# Nanobody substitutions against an excisionase-family DNA-binding protein

The target is an excisionase-family DNA binding domain protein from Cyanophyceae.

Target sequence: MRHKEQNTKNNNGGDEQLLTTGEVAKSLRVHQRTVQRWISSHKLKAIKVGPRIWRIRQGDLDLFLSNQNQEETDI

Starting nanobody, numbered sequentially along the chain: ELQLVESGGGLVQAGGSLTVSCAASGFGFVPARMGWSRQAPGKERELVAAIGLFGRTNYADTVKGRFTISRDNAKNTLYLQMNSLKPEDTAMYYCAARVLMEEDGEPIFRLYWGQGTQVTVSG

Co-folded model of the target and the binder:
Amino acid sequence: MRHKEQNTKNNNGGDEQLLTTGEVAKSLRVHQRTVQRWISSHKLKAIKVGPRIWRIRQGDLDLFLSNQNQEETDI
Amino acid sequence: ELQLVESGGGLVQAGGSLTVSCAASGFGFVPARMGWSRQAPGKERELVAAIGLFGRTNYADTVKGRFTISRDNAKNTLYLQMNSLKPEDTAMYYCAARVLMEEDGEPIFRLYWGQGTQVTVSG
Repeated sequence: MRHKEQNTKNNNGGDEQLLTTGEVAKSLRVHQRTVQRWISSHKLKAIKVGPRIWRIRQGDLDLFLSNQNQEETDI
Repeated sequence: ELQLVESGGGLVQAGGSLTVSCAASGFGFVPARMGWSRQAPGKERELVAAIGLFGRTNYADTVKGRFTISRDNAKNTLYLQMNSLKPEDTAMYYCAARVLMEEDGEPIFRLYWGQGTQVTVSG
């Protein structure tokens, strides 16, 4: 087919890629310190892979971005 | 300030298909989550579908299997492909975006809405 779509159909492969705190910060246009603060305060789920070294699953990042304001609007 | 402009609504026969689009524009904000809600006359606005920055989706039970949400982050555009349309899908369809902001190190989410595009399903 002309077009390949791997992420447009409800395929729950969203955890397949790990992001650094720097990559998350760049994607969200926030400072890396802010991402680290979200991790240390348990707002953003992350995997500790070394001293002060974190990795974030894309699916956990999407969940963090969706869960902040409850279900009033569900968006 | 983020602006959302829907397009692609119209009149369609039951069983038909339609794609609505939403263009997002504005300074300095990342739409962390985008979605579609709809409101029919005399009813409350209800969620239709939502999609996260990395593609995680959620659909209302009434549209699962018939509607597909997608987004193009490079174009800041949100799409809703609607297939197998029914008269009860008739509604004003609103684009929405939840924008992440930071204040004092805390994540703050603000919700923006478009003006809506009418979808009318006859027959």

All structures here are computer models, and every effect on binding is predicted from them rather than measured.

## The CDR3 tip and CDR2

Trial 1 changes glutamate 106 to arginine in the binder's CDR3, where the glutamate forms a salt bridge with target Lys43. The substitution is predicted to be deleterious, so the starting sequence remains the working design. The variant cannot be placed reliably on the target, but repulsion between arginine and lysine is a plausible cause.

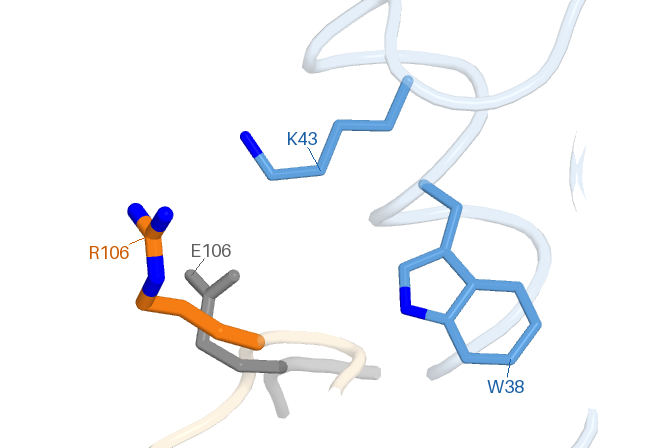
Glutamate 106 to arginine beside target Trp38 and Lys43, with the old side chain gray, the new one orange and target residues blue. The close-ups each come from a single predicted structure, whose polar contacts are dashed; the description keeps to bonds found in a majority of the models.

Trial 2 combines leucine 53 to valine and phenylalanine 54 to methionine in CDR2 with leucine 100 to phenylalanine and leucine 111 to tryptophan in CDR3. Both CDR2 backbones hydrogen-bond to target Asp62, and Phe54 lies against target Leu19, Gln58, Leu61 and Asp62. Leu100 touches target Leu28 and Trp38, while Leu111 meets Thr73. Predicted affinity decreases, and the set is dropped. No dependable pose emerges, so blaming the lost ring is only a guess.

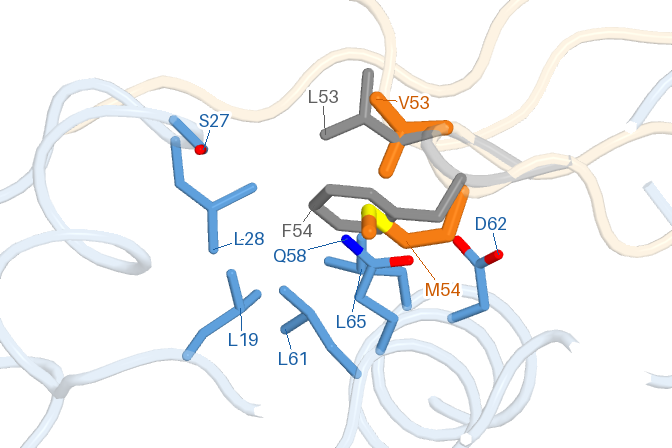
Phenylalanine 54 to methionine and leucine 53 to valine, overlaid on the earlier pose near target Leu19, Leu61 and Asp62.

Trial 3 changes CDR2 glycine 52 to serine, at a position that just grazes target Asp62. Predicted binding is essentially unchanged, and glycine stays. The serine does hydrogen-bond to Asp62, but that may only repay the cost of taking both groups out of water.

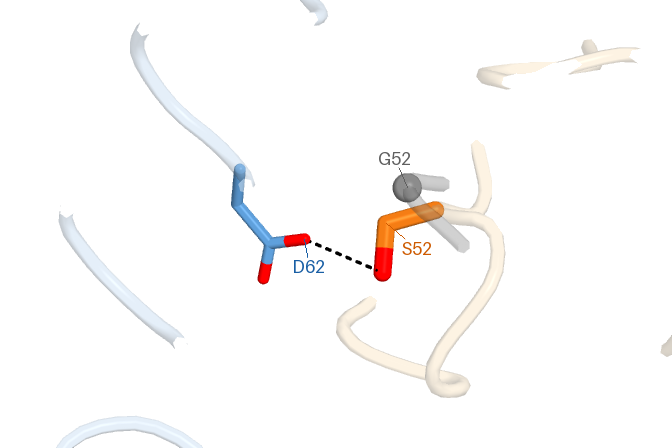
Glycine 52 to serine next to target Asp62.

## CDR1 and the CDR3 contacts around target Trp38

Trial 4 changes alanine 32 to valine in CDR1, where the alanine rests on target Leu65. The modelled interface improves, and Val32 enters the working design. Valine keeps that contact and probably fills the hydrophobic space more fully. Binder Arg33, Ala50 and Leu111 also gain contacts with target Ile75, although Arg33 loses its packing on target Ser66, as does Arg56 on Asp62.

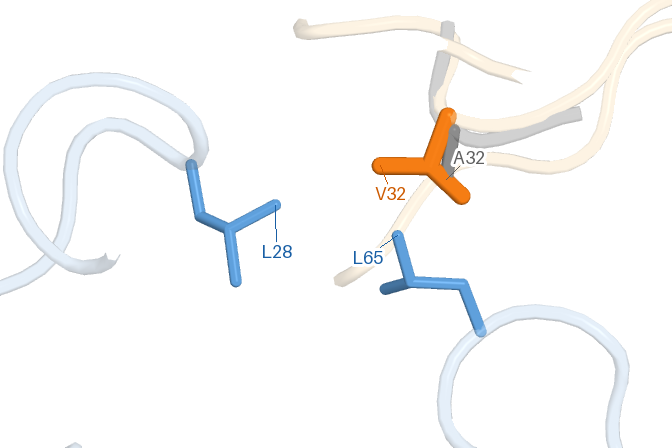
Alanine 32 to valine with target Leu28 and Leu65.

Trial 5 changes CDR3 glutamate 102 to arginine. In the working design, this glutamate touches and hydrogen-bonds to target Thr34 and forms a salt bridge with Arg37. The predicted effect is negative, so Glu102 is retained. Arginine finds no lasting partner, and the bonds from binder Gly105 to target Trp38 and from Glu106 to Lys43 disappear too. A positive charge facing Arg37 likely unsettles this stretch of loop.

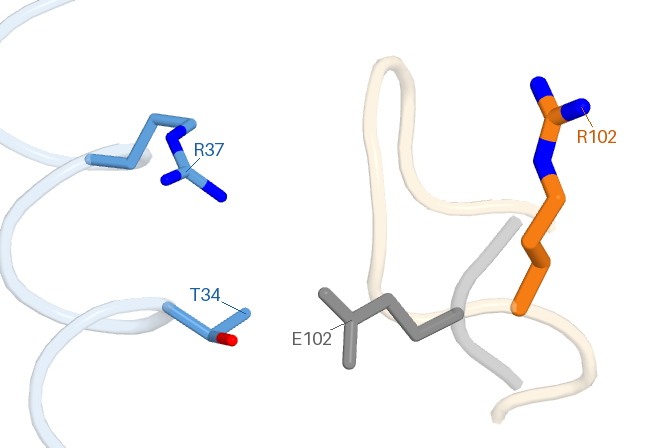
Glutamate 102 to arginine near target Thr34 and Arg37.

Trial 6 changes glycine 28 to serine, proline 31 to isoleucine and valine 32 to leucine in CDR1, along with glutamate 106 to arginine. Gly28 brushes target Arg29, Pro31 has no stable partner, Val32 sits on target Leu65, and Glu106 pairs with Lys43. Predicted binding is reduced, and none is kept. The edited CDR1 positions contact the target much as before, but Arg106 is unpaired. Despite some new packing elsewhere, binder Leu100 and Gly105 lose their hold on target Trp38. Given trial 1, the charge reversal could be explanation enough.

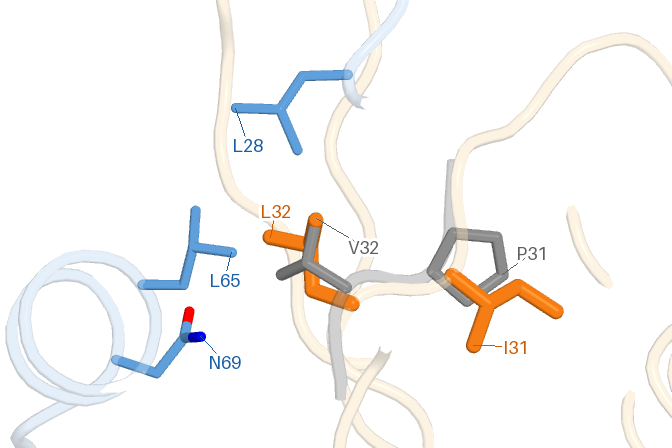
Valine 32 to leucine and proline 31 to isoleucine with target Leu28, Leu65 and Asn69.

Trial 7 joins CDR1 valine 30 to leucine with three CDR3 substitutions: leucine 100 to valine, glutamate 102 to histidine and proline 107 to asparagine. Binder Val30 touches target Leu28 and Arg29, Leu100 touches Leu28 and Trp38, Glu102 engages Thr34 and Arg37, and Pro107 lies against Trp38, Lys43 and Phe64. The modelled interface deteriorates sharply, and the working design stands. In a shifted pose, Leu30 keeps its contacts and Asn107 bonds to target Thr34, but Val100 hardly reaches the target and His102 has no settled contact. Losing both hydrophobic packing and salt bridges in CDR3 is the likely problem.

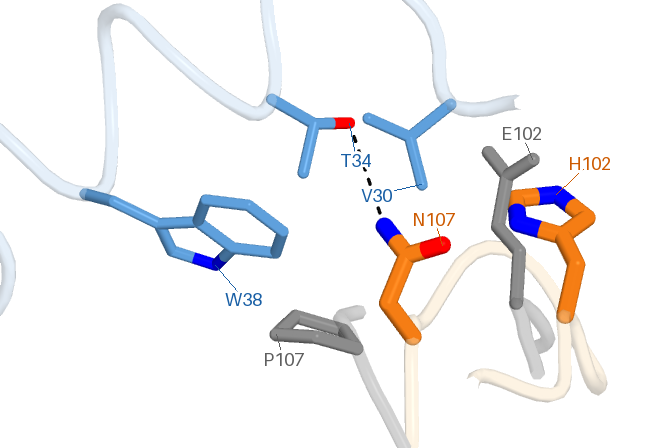
Proline 107 to asparagine and glutamate 102 to histidine near target Val30, Thr34 and Trp38, with the old binder overlaid on the new pose.

Trial 8 changes CDR1 glycine 35 to tyrosine and CDR3 glutamate 106 to phenylalanine. The glycine only skims target Ile75, while the glutamate pairs with Lys43. The pair is predicted to be deleterious and is discarded. The pose moves, with Tyr35 reaching target Glu71 and Ile75, and Phe106 leaning on Lys43. Binder Arg33 and Ala50 lose Ile75, which suggests that the bulky tyrosine wins its contacts by displacing others. The missing salt bridge may also count.

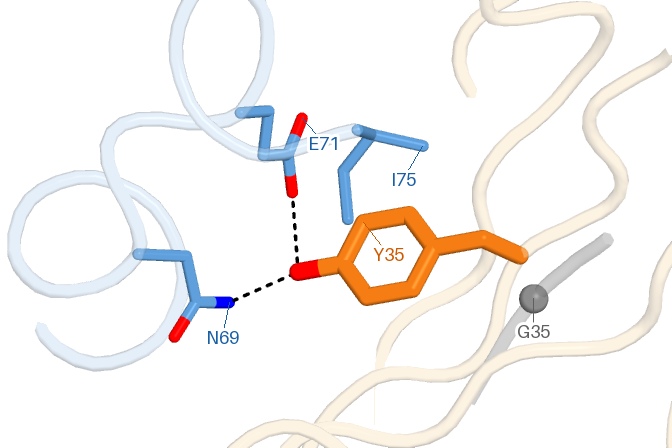
Glycine 35 to tyrosine among target Asn69, Glu71 and Ile75.

## CDR2 and CDR3 along the Asp62 helix

Trial 9 changes leucine 53 to arginine and arginine 56 to threonine in CDR2, plus leucine 100 to isoleucine and methionine 101 to tyrosine in CDR3. At this point Leu53 is only marginally in contact with target Ser27 and Leu28, as is Arg56 with Asp62. Leu100 touches target Leu28 and Trp38, and Met101 has no consistent partner. Predicted affinity increases, and all four join the working design.

The binder settles into a different pose. Arg53 hydrogen-bonds to the side chain and backbone of target Ser27, while the Thr56 hydroxyl and the backbones of binder residues 53, 54 and 56 bond to target Asp62. Ile100 meets target Val30 and Trp38, and Tyr101 stays unengaged. Surrounding a carboxylate with donors plausibly outweighs the losses, which include the Glu106 salt bridge, though no single substitution can be credited.

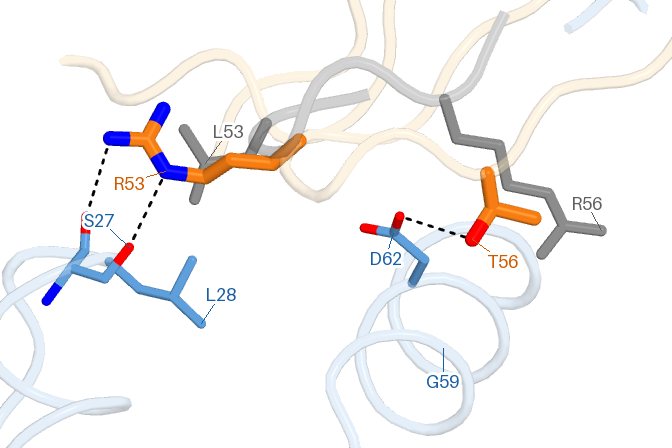
Arginine 56 to threonine and leucine 53 to arginine with target Ser27, Leu28, Gly59 and Asp62.

Trial 10 changes valine 30 to leucine and, in CDR3, alanine 96 to valine, glycine 105 to tyrosine and phenylalanine 109 to leucine. Binder Val30 covers target Leu28 and Arg29, Ala96 touches Ile75, the Gly105 backbone bonds to Arg37, and Phe109 spans Leu65 and Gln68. The predicted effect is negative, and nothing carries forward. As the pose shifts, Val96 keeps its contact and Tyr105 adds packing on target His31 and Arg33, but Leu30 disengages and Leu109 loses Leu65. The added surface apparently cannot make up for leaving the two target leucines.

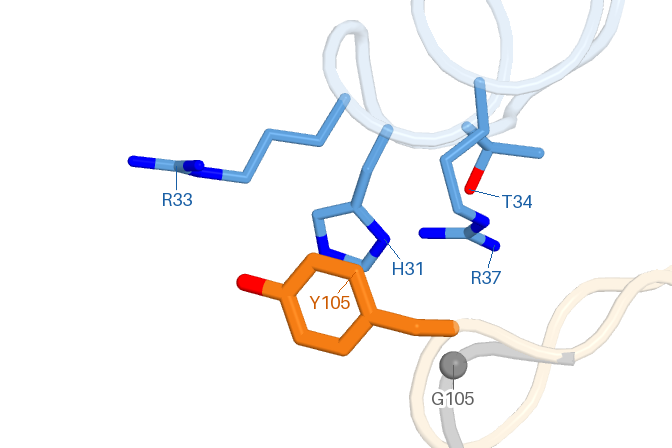
Glycine 105 to tyrosine beside target His31, Arg33, Thr34 and Arg37.

Trial 11 changes threonine 56 to proline and phenylalanine 109 to glutamate. Thr56 bonds to target Asp62 through backbone and side chain, and Phe109 rests on target Leu65 and Gln68. Predicted binding is greatly reduced, and both are rejected. There is no trustworthy pose to inspect, but chemistry suggests two causes: proline has neither an amide hydrogen nor a hydroxyl to donate, and glutamate would put a charge against a leucine.

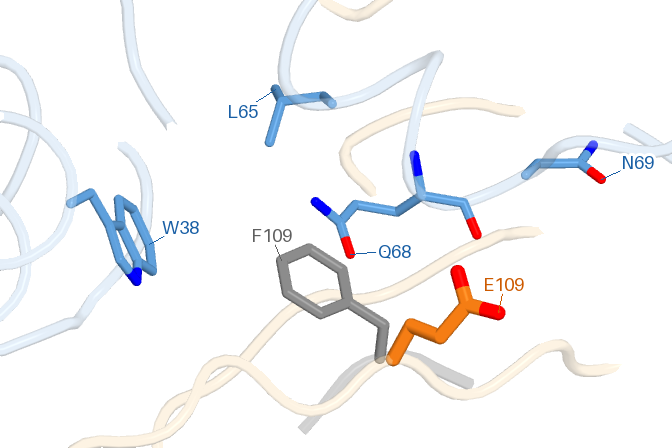
Phenylalanine 109 to glutamate near target Trp38, Leu65 and Gln68.

Trial 12 changes CDR2 asparagine 58 to glutamate and CDR3 arginine 98 to lysine. Asn58 has no regular target contact, while Arg98 bonds to the backbone of target Ser66. The predicted effect is positive, and the working design takes both. Lys98 keeps that bond, adds packing and a backbone bond with target Gln68, and forms a salt bridge with Asp74. Binder Trp113 also reaches target Thr73. Since Glu58 remains unengaged, lysine is the likelier contributor, though it is not tested alone.

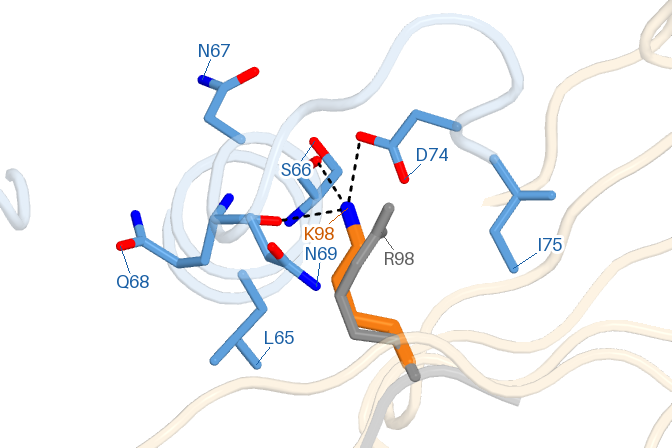
Arginine 98 to lysine with target Ser66, Gln68 and Asp74.

## The hydrophobic patches and their edges

Trial 13 changes isoleucine 100 to threonine and phenylalanine 109 to leucine. These CDR3 residues cover target Val30 and Trp38, and target Leu65 and Gln68, respectively. Predicted affinity decreases steeply, so neither is adopted. In the altered pose, Thr100 trades its packing for a bond to the backbone of target Leu28, Leu109 holds only Gln68, and binder Val30 comes off Leu28 and Arg29. New contacts, including a salt bridge from Glu58 to target Arg2, seem a poor exchange for that hydrophobic burial.

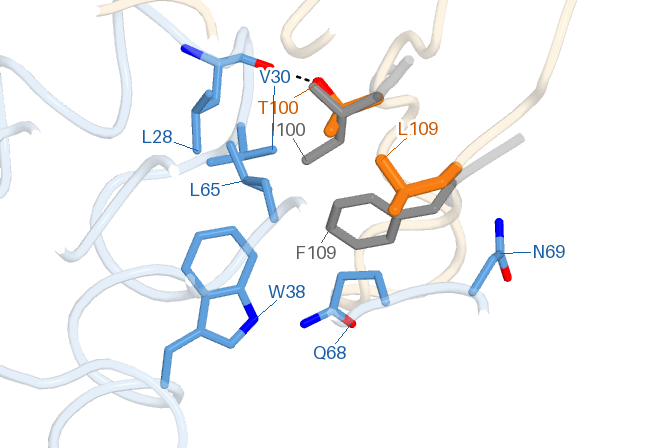
Phenylalanine 109 to leucine and isoleucine 100 to threonine among target Leu28, Val30, Trp38, Leu65 and Gln68.

Trial 14 changes CDR2 glycine 52 to alanine, where glycine is still at the fringe of target Asp62. The substitution is predicted to be neutral and is not kept. The methyl group touches Asp62, and binder Arg33 gains a bond to target Ser66. As with serine, there appears to be room for a small side chain but little to gain.

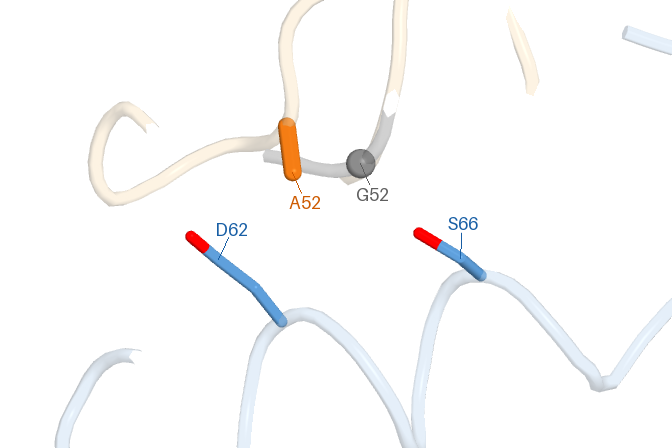
Glycine 52 to alanine near target Asp62 and Ser66.

Trial 15 changes CDR1 valine 30 to leucine and CDR2 alanine 50 to serine. The valine lies on target Leu28 and Arg29, and the alanine scarcely reaches Ile75. The modelled interface deteriorates, leaving the working design as it is. The pose shifts and Ser50 now sits against Ile75, but Leu30 loses its partners, as in trial 10. Leucine may fit this site less well, although it keeps those contacts in trial 7 and is never tested alone.

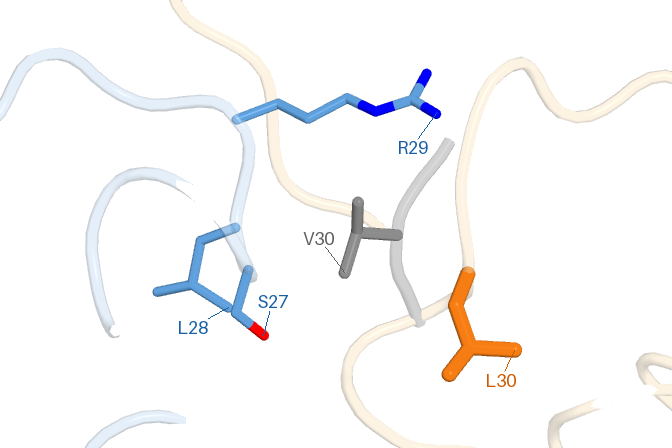
Valine 30 to leucine beside target Ser27, Leu28 and Arg29.

Trial 16 changes phenylalanine 54 to leucine, glutamate 102 to leucine, proline 107 to tryptophan and leucine 111 to tryptophan. Phe54 nestles among target Leu19, Ser27, Gln58, Leu61 and Asp62. In CDR3, Glu102 now bonds to target His31 and Thr34, Pro107 touches Thr34 and Trp38, and Leu111 meets Ile75. The combination is predicted to be strongly deleterious and is set aside. Without a credible pose the cause is uncertain, but the lost ring, lost hydrogen bonds and added bulk could all contribute.

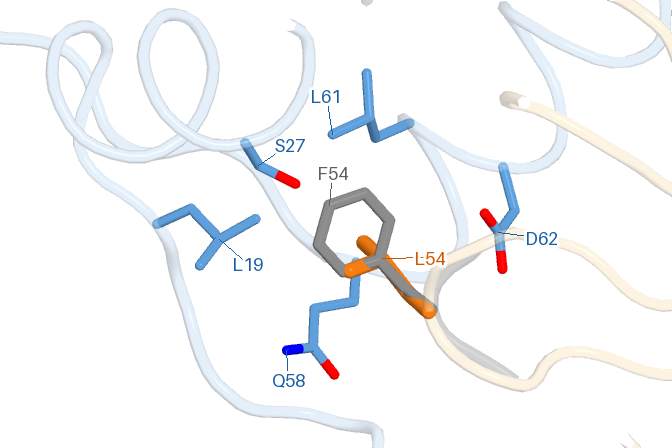
Phenylalanine 54 to leucine, overlaid on the earlier pose with target Leu19, Ser27, Gln58, Leu61 and Asp62.

## The whole interface

The best design is the one from trial 12, with a confidently modelled interface and predicted binding far better than at the start. It carries Val32, Arg53, Thr56, Glu58, Lys98, Ile100 and Tyr101.

Final sequence: ELQLVESGGGLVQAGGSLTVSCAASGFGFVPVRMGWSRQAPGKERELVAAIGRFGTTEYADTVKGRFTISRDNAKNTLYLQMNSLKPEDTAMYYCAAKVIYEEDGEPIFRLYWGQGTQVTVSG

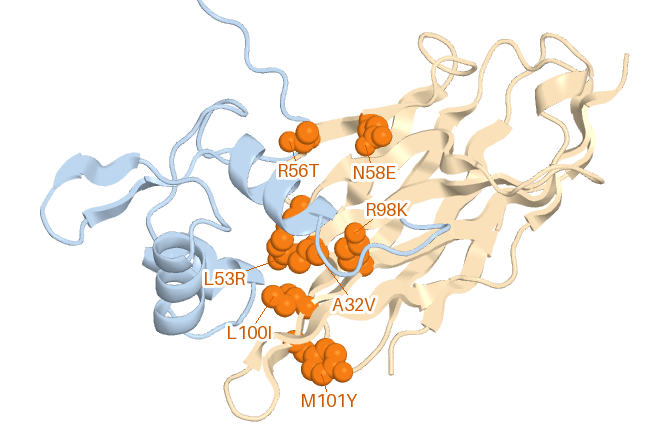
The final complex, with the target pale blue, the binder pale orange and the substituted side chains as orange spheres.

The predictions favor a binder that covers the target's hydrophobic patches with closely fitting side chains: valines at 30 and 32 for target Leu28 and Leu65, phenylalanine at 54 for Leu19 and Leu61, isoleucine at 100 and proline at 107 for Trp38, and phenylalanine at 109 for Leu65.

Around these, they favor matched polar partners. Binder Thr56 and the CDR2 backbone donate hydrogen bonds to target Asp62, Arg53 reaches Ser27, Lys98 pairs with Asp74, and an acidic residue at 102 engages His31 and Thr34. Small additions at binder position 52 bring no predicted gain.

The models argue against arginine at 102 or 106. On the less direct evidence of combined substitutions, they also disfavor proline at 56, a bulky residue at 35, leucine at 30, and smaller or more polar side chains at 54, 100 and 109.